Engineer: The target is the bacterial nitrous oxide reductase accessory protein NosL: MKTTPSRRVILAWLAPAAFLLAAGSGTAQAVKPGAKDKCPVCGMFVAGYPAFLAEIRFQDGFRAYFDGPKDMFRYCFEPEKYHPGRKTGDIASVHVTDYYSLEMIDGRQAFYISGSDVLGPMGNELVPVGRKDQARTFLDDHKGKSLLKFNEITLEIVNHLD

The starting design is a 92-residue minibinder: MTREELRREIARFIEEFASGRGRDYREELREFYRFVRENADDEEAQTFYLLFFLAVQARQRRNPAALETLKQAFREELRRFEREERRRRRRQ

Predicted structure:
Amino acid sequence: MKTTPSRRVILAWLAPAAFLLAAGSGTAQAVKPGAKDKCPVCGMFVAGYPAFLAEIRFQDGFRAYFDGPKDMFRYCFEPEKYHPGRKTGDIASVHVTDYYSLEMIDGRQAFYISGSDVLGPMGNELVPVGRKDQARTFLDDHKGKSLLKFNEITLEIVNHLD
Amino acid sequence: MTREELRREIARFIEEFASGRGRDYREELREFYRFVRENADDEEAQTFYLLFFLAVQARQRRNPAALETLKQAFREELRRFEREERRRRRRQ
Repeated sequence: MKTTPSRRVILAWLAPAAFLLAAGSGTAQAVKPGAKDKCPVCGMFVAGYPAFLAEIRFQDGFRAYFDGPKDMFRYCFEPEKYHPGRKTGDIASVHVTDYYSLEMIDGRQAFYISGSDVLGPMGNELVPVGRKDQARTFLDDHKGKSLLKFNEITLEIVNHLD
Repeated sequence: MTREELRREIARFIEEFASGRGRDYREELREFYRFVRENADDEEAQTFYLLFFLAVQARQRRNPAALETLKQAFREELRRFEREERRRRRRQ
């Protein structure tokens, strides 16, 4: 077989997927993890999942990236567990990827839907939506169970997603 | 577990999930994730996570043609891996 169709098929299939995965991170926010940046909670490379990208920036400029809000929240409650010396009080900003626009938005101002039929790379997820009217639409369209504000999310809620 | 056995089990997980056979997909995702974390090297696990996520996306879009294409891509990738493993073992 002269050129194995499997390599061309894999490359062609992966190229569209790579394009889709990169589109959510590239244009509006200038927030871009490197190809080898890992979620400190689950160890997955985050660059392949731009539609679920979440970021925590510390006051000293250090950034942690996540493949979804679920692990970002888990980290927020206990950052020292994953990065010794890091404390919740040293967090400067939290950003998540809006479901509809695919733009990075302020995670403290976003709405989060739990229990929906939309799965992230780690399964069940907290799906962030920046506008409340769109969050209500998402809740209905995707059979969400709860619409939560940032401050209403607890470690218990996050653990029940697993 | 050998690397060939691992890749075969990964392909089976992905094919069964992509088939949409009506199992509780949340439980299948949890089992897949645990299996990969327990058995794969870090770099290899990253590939498996991405491939499984593509199967999740194809299933969520309810596109049977895309699901079949994905299953074929996994089968071809597995065959390529098995050929490369045989060559590597002969060099050792």

Where do they meet?

Analyst: Mainly where binder helices 2 and 3 lie against NosL loops, around target Met44, Phe45 and Tyr49 and from Asp117 to Asn124. All structures and binding effects here are computed, not measured.

Engineer: Would Tyr49His/Ala66Glu be expected to raise or lower binding?

Analyst: Raise it greatly, by prediction. On helix 3, binder His49 keeps the tyrosine's packing against target Met44 and adds a hydrogen bond to the target Pro121 backbone. On helix 4, Glu66 loses alanine's faint touch on target Trp13. The binder shifts, its Arg26 and Tyr33 gaining bonds to the target backbone while its Gln60 loses one. The histidine bond plausibly helps, though neither edit is isolated. Both carry forward.

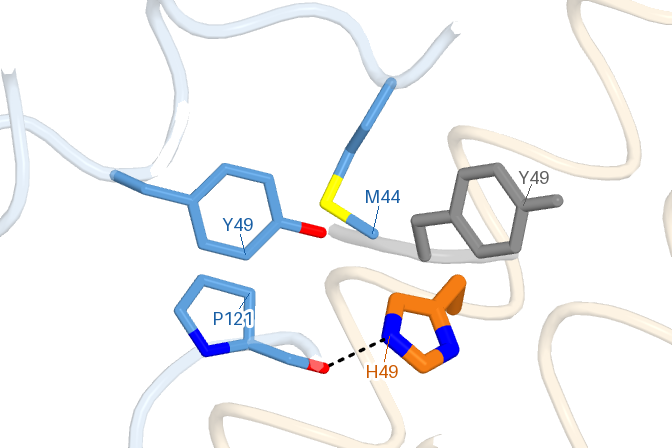
Tyr49His, with the old side chain gray, the new one orange, and target Met44, Tyr49 and Pro121 blue. Dashes in these pictures mark polar contacts in a single prediction; some don't hold up in repeat predictions, and the text doesn't count them.

Engineer: Does Arg37Trp/Gln46Ile make this a better or a worse binder?

Analyst: A far worse one, as modelled, with no reliable placement. Binder Arg37, on helix 2, bonds to the backbone of target Cys42, and Gln46, on helix 3, to that of target Gly43 and Phe45. The hydrophobic replacements probably cannot maintain those bonds.

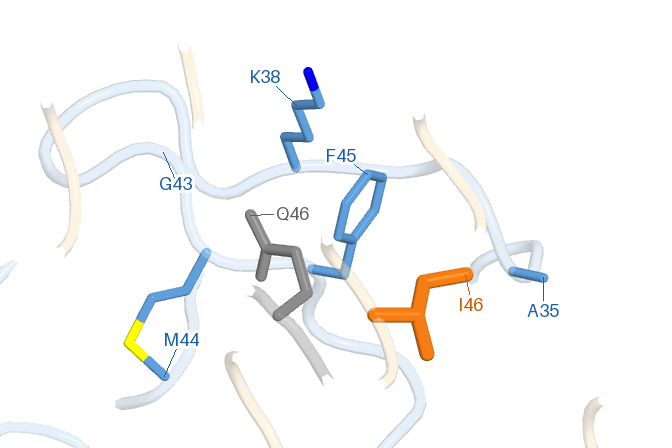
Gln46Ile beside target Gly43, Met44 and Phe45.

Engineer: Could Arg26Leu/Gln46Asn weaken the interaction?

Analyst: Unlikely; it is predicted to strengthen it. On helix 2, Leu26 gives up arginine's hydrogen bonds to target Ser116 and Asn124 and packs against Leu119, Gly123 and Asn124. The shorter binder Asn46 loses the bond to target Gly43 but keeps the Phae45 bond and the packing on Met44 and Phe45. The pose shifts, and a snugger fit may outweigh the lost bonds. Both edits stay.

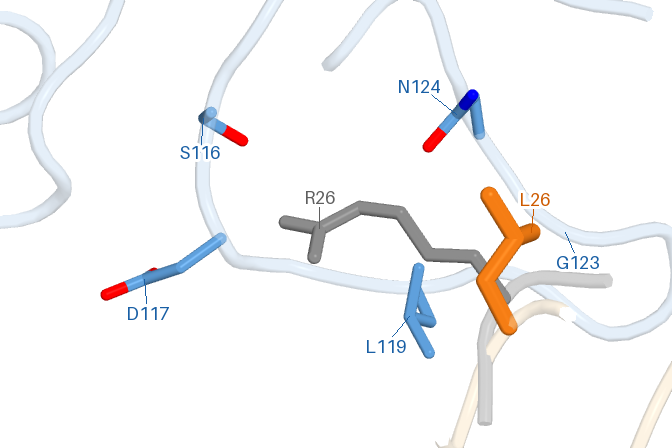
Arg26Leu among target Ser116, Leu119, Gly123 and Asn124.

Engineer: After Leu50Tyr/Gln57Trp, does the binder attach better?

Analyst: No, it is expected to attach far less well, and no convincing complex emerges. On helix 3, Leu50 rests against target Gly48 and Tyr49, while Gln57 grazes target Phe52. The large rings may crowd this face.

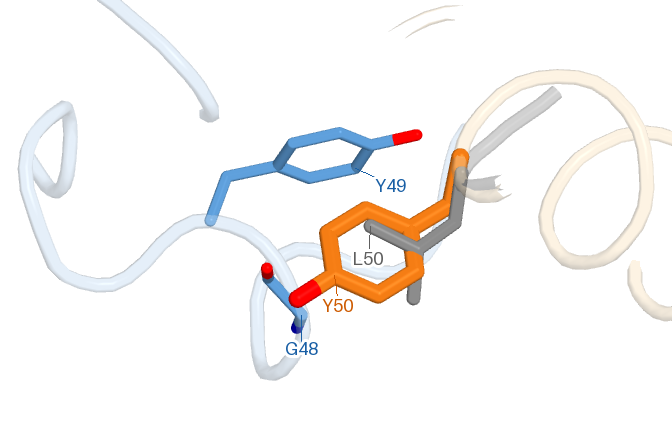
Leu50Tyr laid onto the earlier pose, by target Gly48 and Tyr49.

Engineer: Will His49Phe/Phe53Leu let the binder engage more strongly?

Analyst: No, far less strongly by prediction, with its position uncertain. Phenylalanine cannot make histidine's hydrogen bond to target Pro121. Binder Phe53, a turn along helix 3, spans target Tyr49, Phe52, Gly120 and Pro121, a surface that leucine probably covers less well.

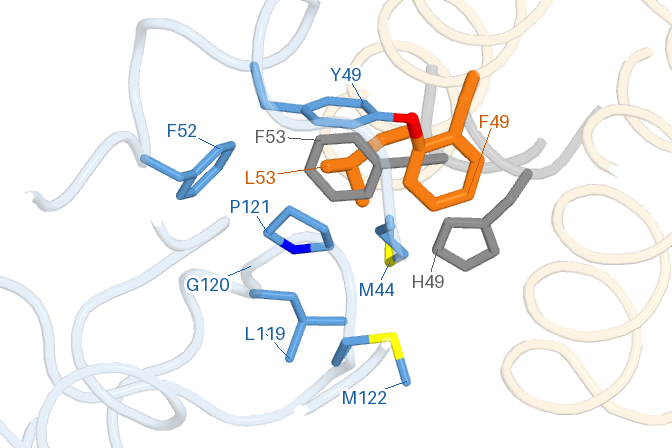
His49Phe/Phe53Leu with target Met44, Tyr49, Phe52 and Pro121.

Engineer: Would it bind better or worse after Asn46Gln/Gln72Glu?

Analyst: Worse, the prediction says. Binder Gln46 makes the same contacts with target Met44 and Phe45 as asparagine, and position 72, on helix 4, has no lasting contact either way. Binder His49 even gains a bond to target Tyr49, so the contacts do not explain the decline.

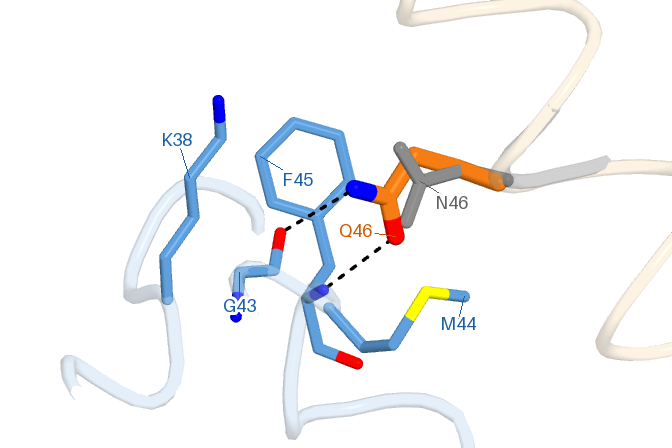
Asn46Gln near target Met44 and Phe45, with the old binder laid onto the new pose.

Engineer: Relative to the best design so far, should Leu26Lys/Asn46Tyr raise or lower binding?

Analyst: Lower it sharply, as computed, leaving no dependable pose. Lysine puts a charge where leucine meets target Leu119, and tyrosine may be too bulky for asparagine's place against the target Phe45 backbone. Either could be responsible.

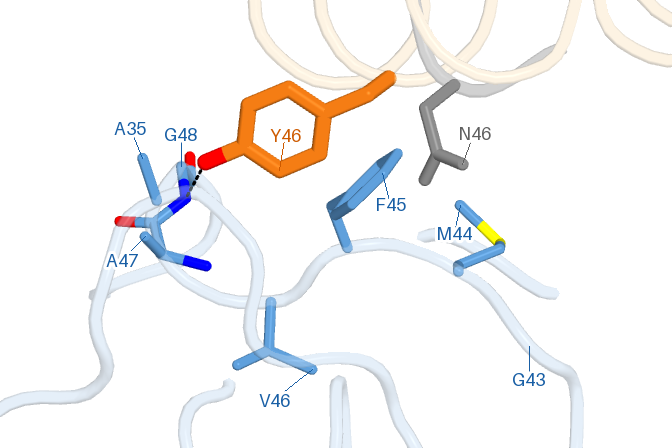
Asn46Tyr beside target Gly43, Met44 and Phe45.

Engineer: Is the binder better or worse with Arg30Ile/His49Leu?

Analyst: Far worse in the prediction, with no clear docking. Binder Arg30, on helix 2, bonds to the backbone of target Leu161 and Asp162, and binder His49 to that of target Pro121. Neither aliphatic side chain can hydrogen-bond, which may account for the loss.

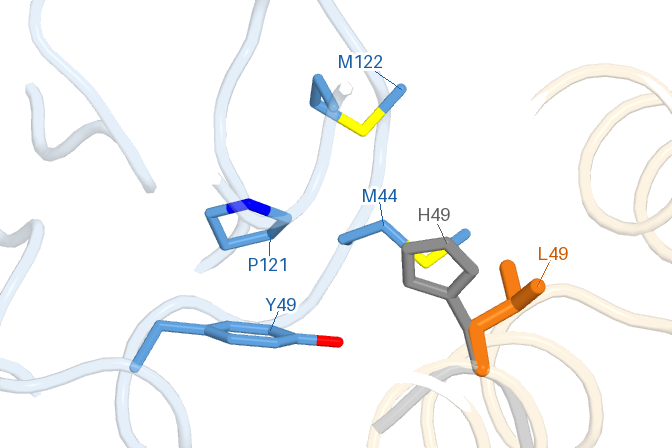
His49Leu laid onto the earlier pose, near target Met44, Tyr49 and Pro121.

Engineer: Could Leu29Asn/Asp42Trp weaken the interaction?

Analyst: Yes, severe weakening is predicted, and the binder's placement becomes doubtful. Tryptophan removes the helix 3 charge that pairs with target Lys38. Asparagine puts a polar group on helix 2 where Leu29 skims target Gly120, Pro121 and Gly123. The lost salt bridge is one plausible cause.

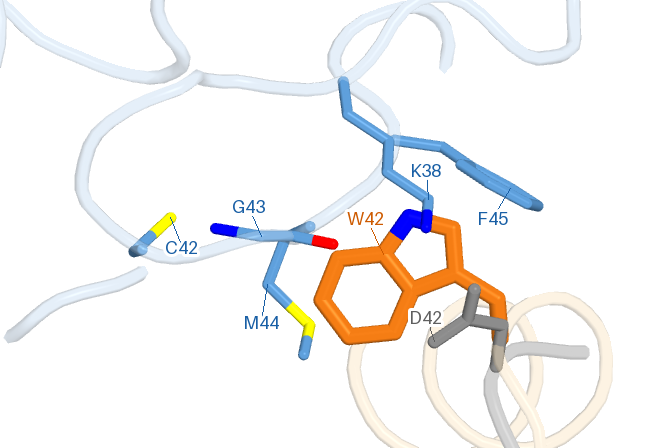
Asp42Trp laid onto the earlier pose, by target Lys38 and Phe45.

Engineer: Does it attach better after Leu50His/Phe53Gln?

Analyst: No, modelled attachment is far poorer, without a trustworthy pose. Binder Leu50 and Phe53 both offer nonpolar surface to target Tyr49, and the phenylalanine also covers target Phe52 and Pro121. Polar replacements probably suit that patch badly.

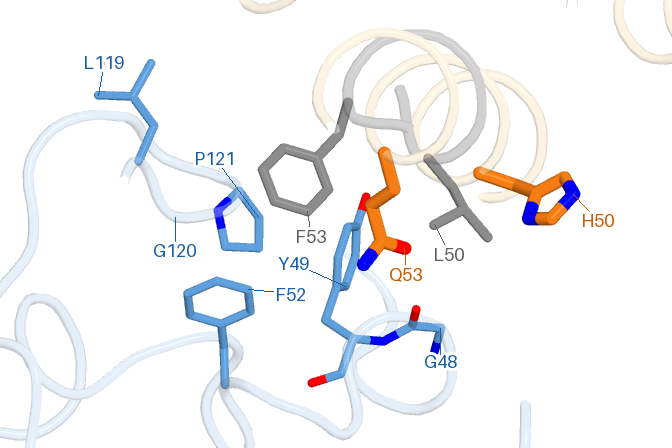
Leu50His/Phe53Gln laid onto the earlier pose, with target Gly48, Tyr49, Phe52 and Pro121.

Engineer: Will Asn46His/Gln60Tyr make it engage more strongly?

Analyst: No, much weaker engagement is expected, and no arrangement is convincing. Histidine's ring may not reproduce asparagine's bond to target Phe45. Further along helix 3, Gln60 only brushes target Asp117 and Leu119, and tyrosine adds bulk that may not fit there.

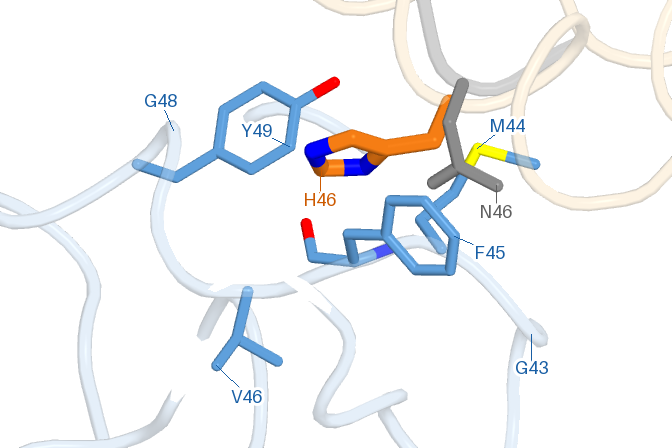
Asn46His laid onto the earlier pose, beside target Gly43, Met44 and Phe45.

Engineer: Would binding be better or worse after Leu50Pro/Leu54Gln?

Analyst: Better, as predicted. Binder Pro50 still packs against target Gly48 and Tyr49, though leucine's backbone bond to that tyrosine goes. Position 54, also on helix 3, has no stable target contact before or after. Binder His49 gains packing and a hydrogen bond with target Tyr49, and binder Asp42 now meets target Phe45. Proline often disrupts helices, but here it may adjust one usefully. Both edits carry forward.

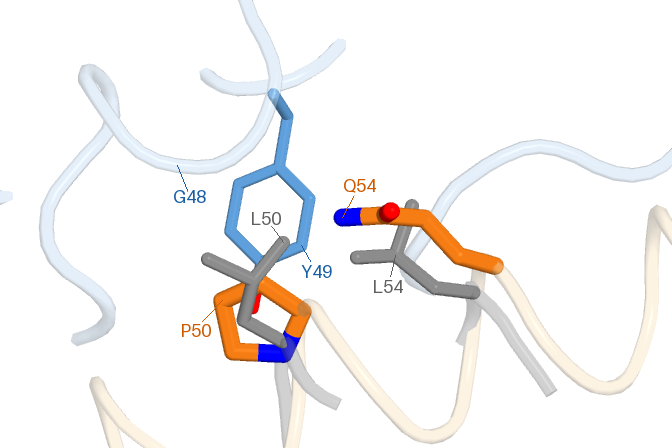
Leu50Pro/Leu54Gln with target Gly48 and Tyr49.

Engineer: Would Tyr33Leu/Asn46Gln raise or lower binding?

Analyst: Lower it, by prediction. On helix 2, Leu33 keeps contact with target Met122 but loses tyrosine's packing on Met44 and bond to the Cys42 backbone. Binder Gln46 adds a bond to target Gly43, while binder Asp42 leaves target Phe45. Losing the tyrosine's reach may matter, although glutamine also appears in the poorer Asn46Gln/Gln72Glu mutant.

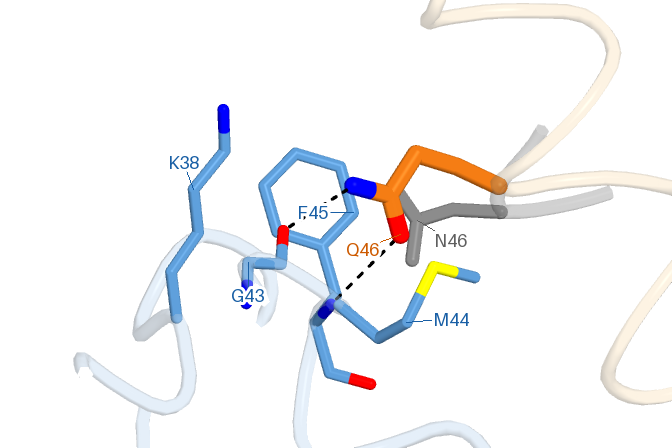
Asn46Gln with target Lys38, Gly43, Met44 and Phe45.

Engineer: Does Tyr25Thr/His49Val give a better or a worse binder?

Analyst: A far worse one, as computed. Binder Val49 retains only the packing on target Met44, losing histidine's packing and bonds with Tyr49 and Pro121. Binder Tyr33 and Asp42 lose contacts too. Position 25, on helix 2, just grazes target Leu119 either way, so valine seems the likelier cause.

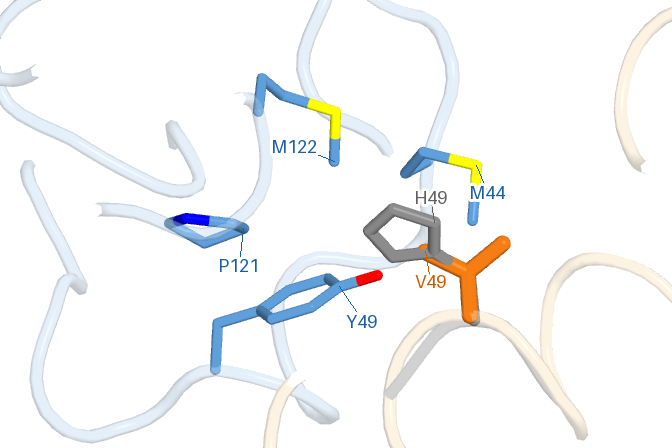
His49Val among target Met44, Tyr49 and Pro121.

Engineer: Could Leu29Gln/Arg37Ala weaken the interaction?

Analyst: Yes, a large loss is predicted. Binder Gln29 packs against target Leu119 instead of skimming the loop around Pro121, and binder Ala37 loses arginine's light touch on target Cys42 to Met44. The pose shifts, which may be the cost: binder Leu26 leaves target Gly123 and Asn124, and binder Arg30 trades its bond to target Leu161 for one to Asn124.

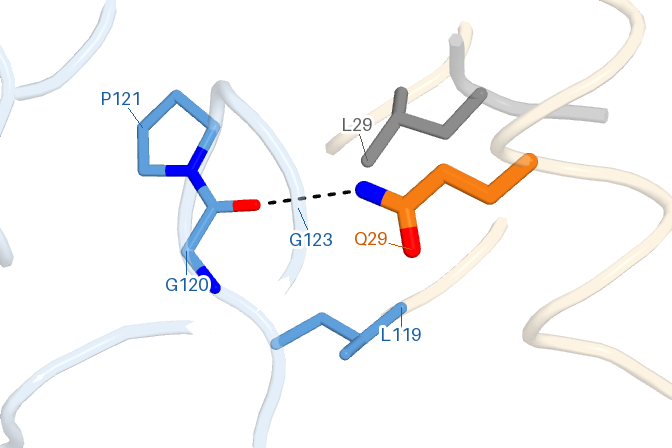
Leu29Gln by target Leu119, Gly120, Pro121 and Gly123.

Engineer: After Ala45Trp/Pro50Val, does it attach better than before?

Analyst: No, far less well in the model, with no settled placement. On helix 3, Ala45 lies at the edge of target Met44, perhaps without room for tryptophan. Valine may also undo proline's fit against target Gly48 and Tyr49.

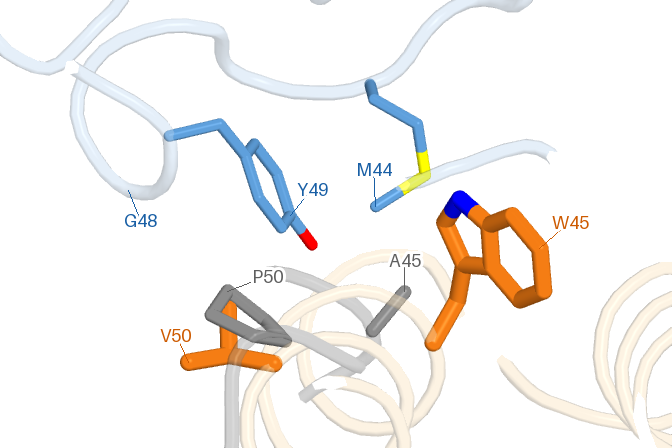
Ala45Trp/Pro50Val with target Met44, Gly48 and Tyr49.

Engineer: Will Arg37Met/Gln57Met let it engage more strongly?

Analyst: No, less strongly, as predicted. Binder Met37 still brushes target Cys42 and Met44 but not Gly43, and binder Met57 loses glutamine's faint contact with target Phe52. The harm may be indirect, since binder Asn46 loses its packing on target Met44, and binder His49 its bond to target Pro121.

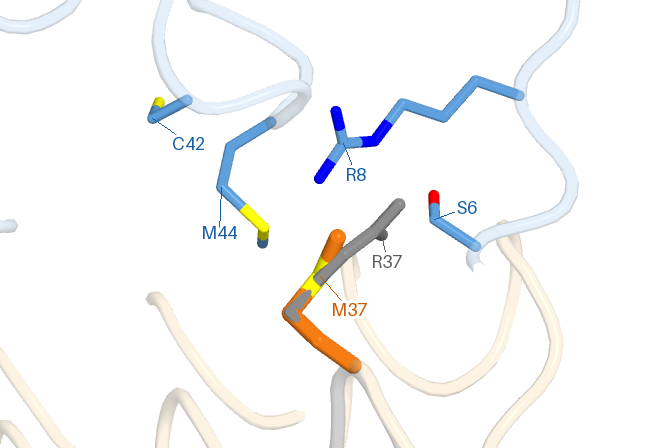
Arg37Met near target Cys42 and Met44, with the old binder laid onto the new pose.

Engineer: Which design is best overall?

Analyst: The Arg26Leu/Gln46Asn/Tyr49His/Leu50Pro/Leu54Gln/Ala66Glu mutant, with a confidently modelled interface and far better predicted binding than the start: MTREELRREIARFIEEFASGRGRDYLEELREFYRFVRENADDEEANTFHPLFFQAVQARQRRNPAELETLKQAFREELRRFEREERRRRRRQ

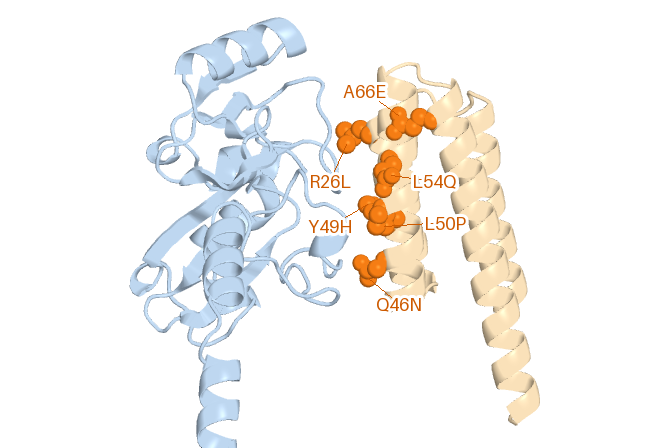
The whole final complex, target pale blue and binder pale orange, with side chains that differ from the start as orange spheres.

Engineer: What does this target want from a binder?

Analyst: The predictions favor hydrogen bonds to its loop backbones, surrounded by close packing. On binder helix 3, that means a compact Asn46 at target Phe45, and a polar ring, His49, bridging target Tyr49 and Pro121. Nonpolar binder Pro50 and aromatic Phe53 cover the patch around target Tyr49, while acidic binder Asp42 pairs with target Lys38 and polar binder Gln60 reaches the target Asp117 backbone. On helix 2, they favor hydrophobic Leu26 against target Leu119, Arg30 bonding to target Leu161 and Asp162, and Tyr33 spanning target Cys42, Met44 and Met122.

The edits come in pairs, so individual preferences remain inferences. Still, the predictions argue against rings or isoleucine at binder position 46, purely hydrophobic side chains at 49, smaller or polar ones at 53, polar ones at 29, and added bulky aromatics along the contact face.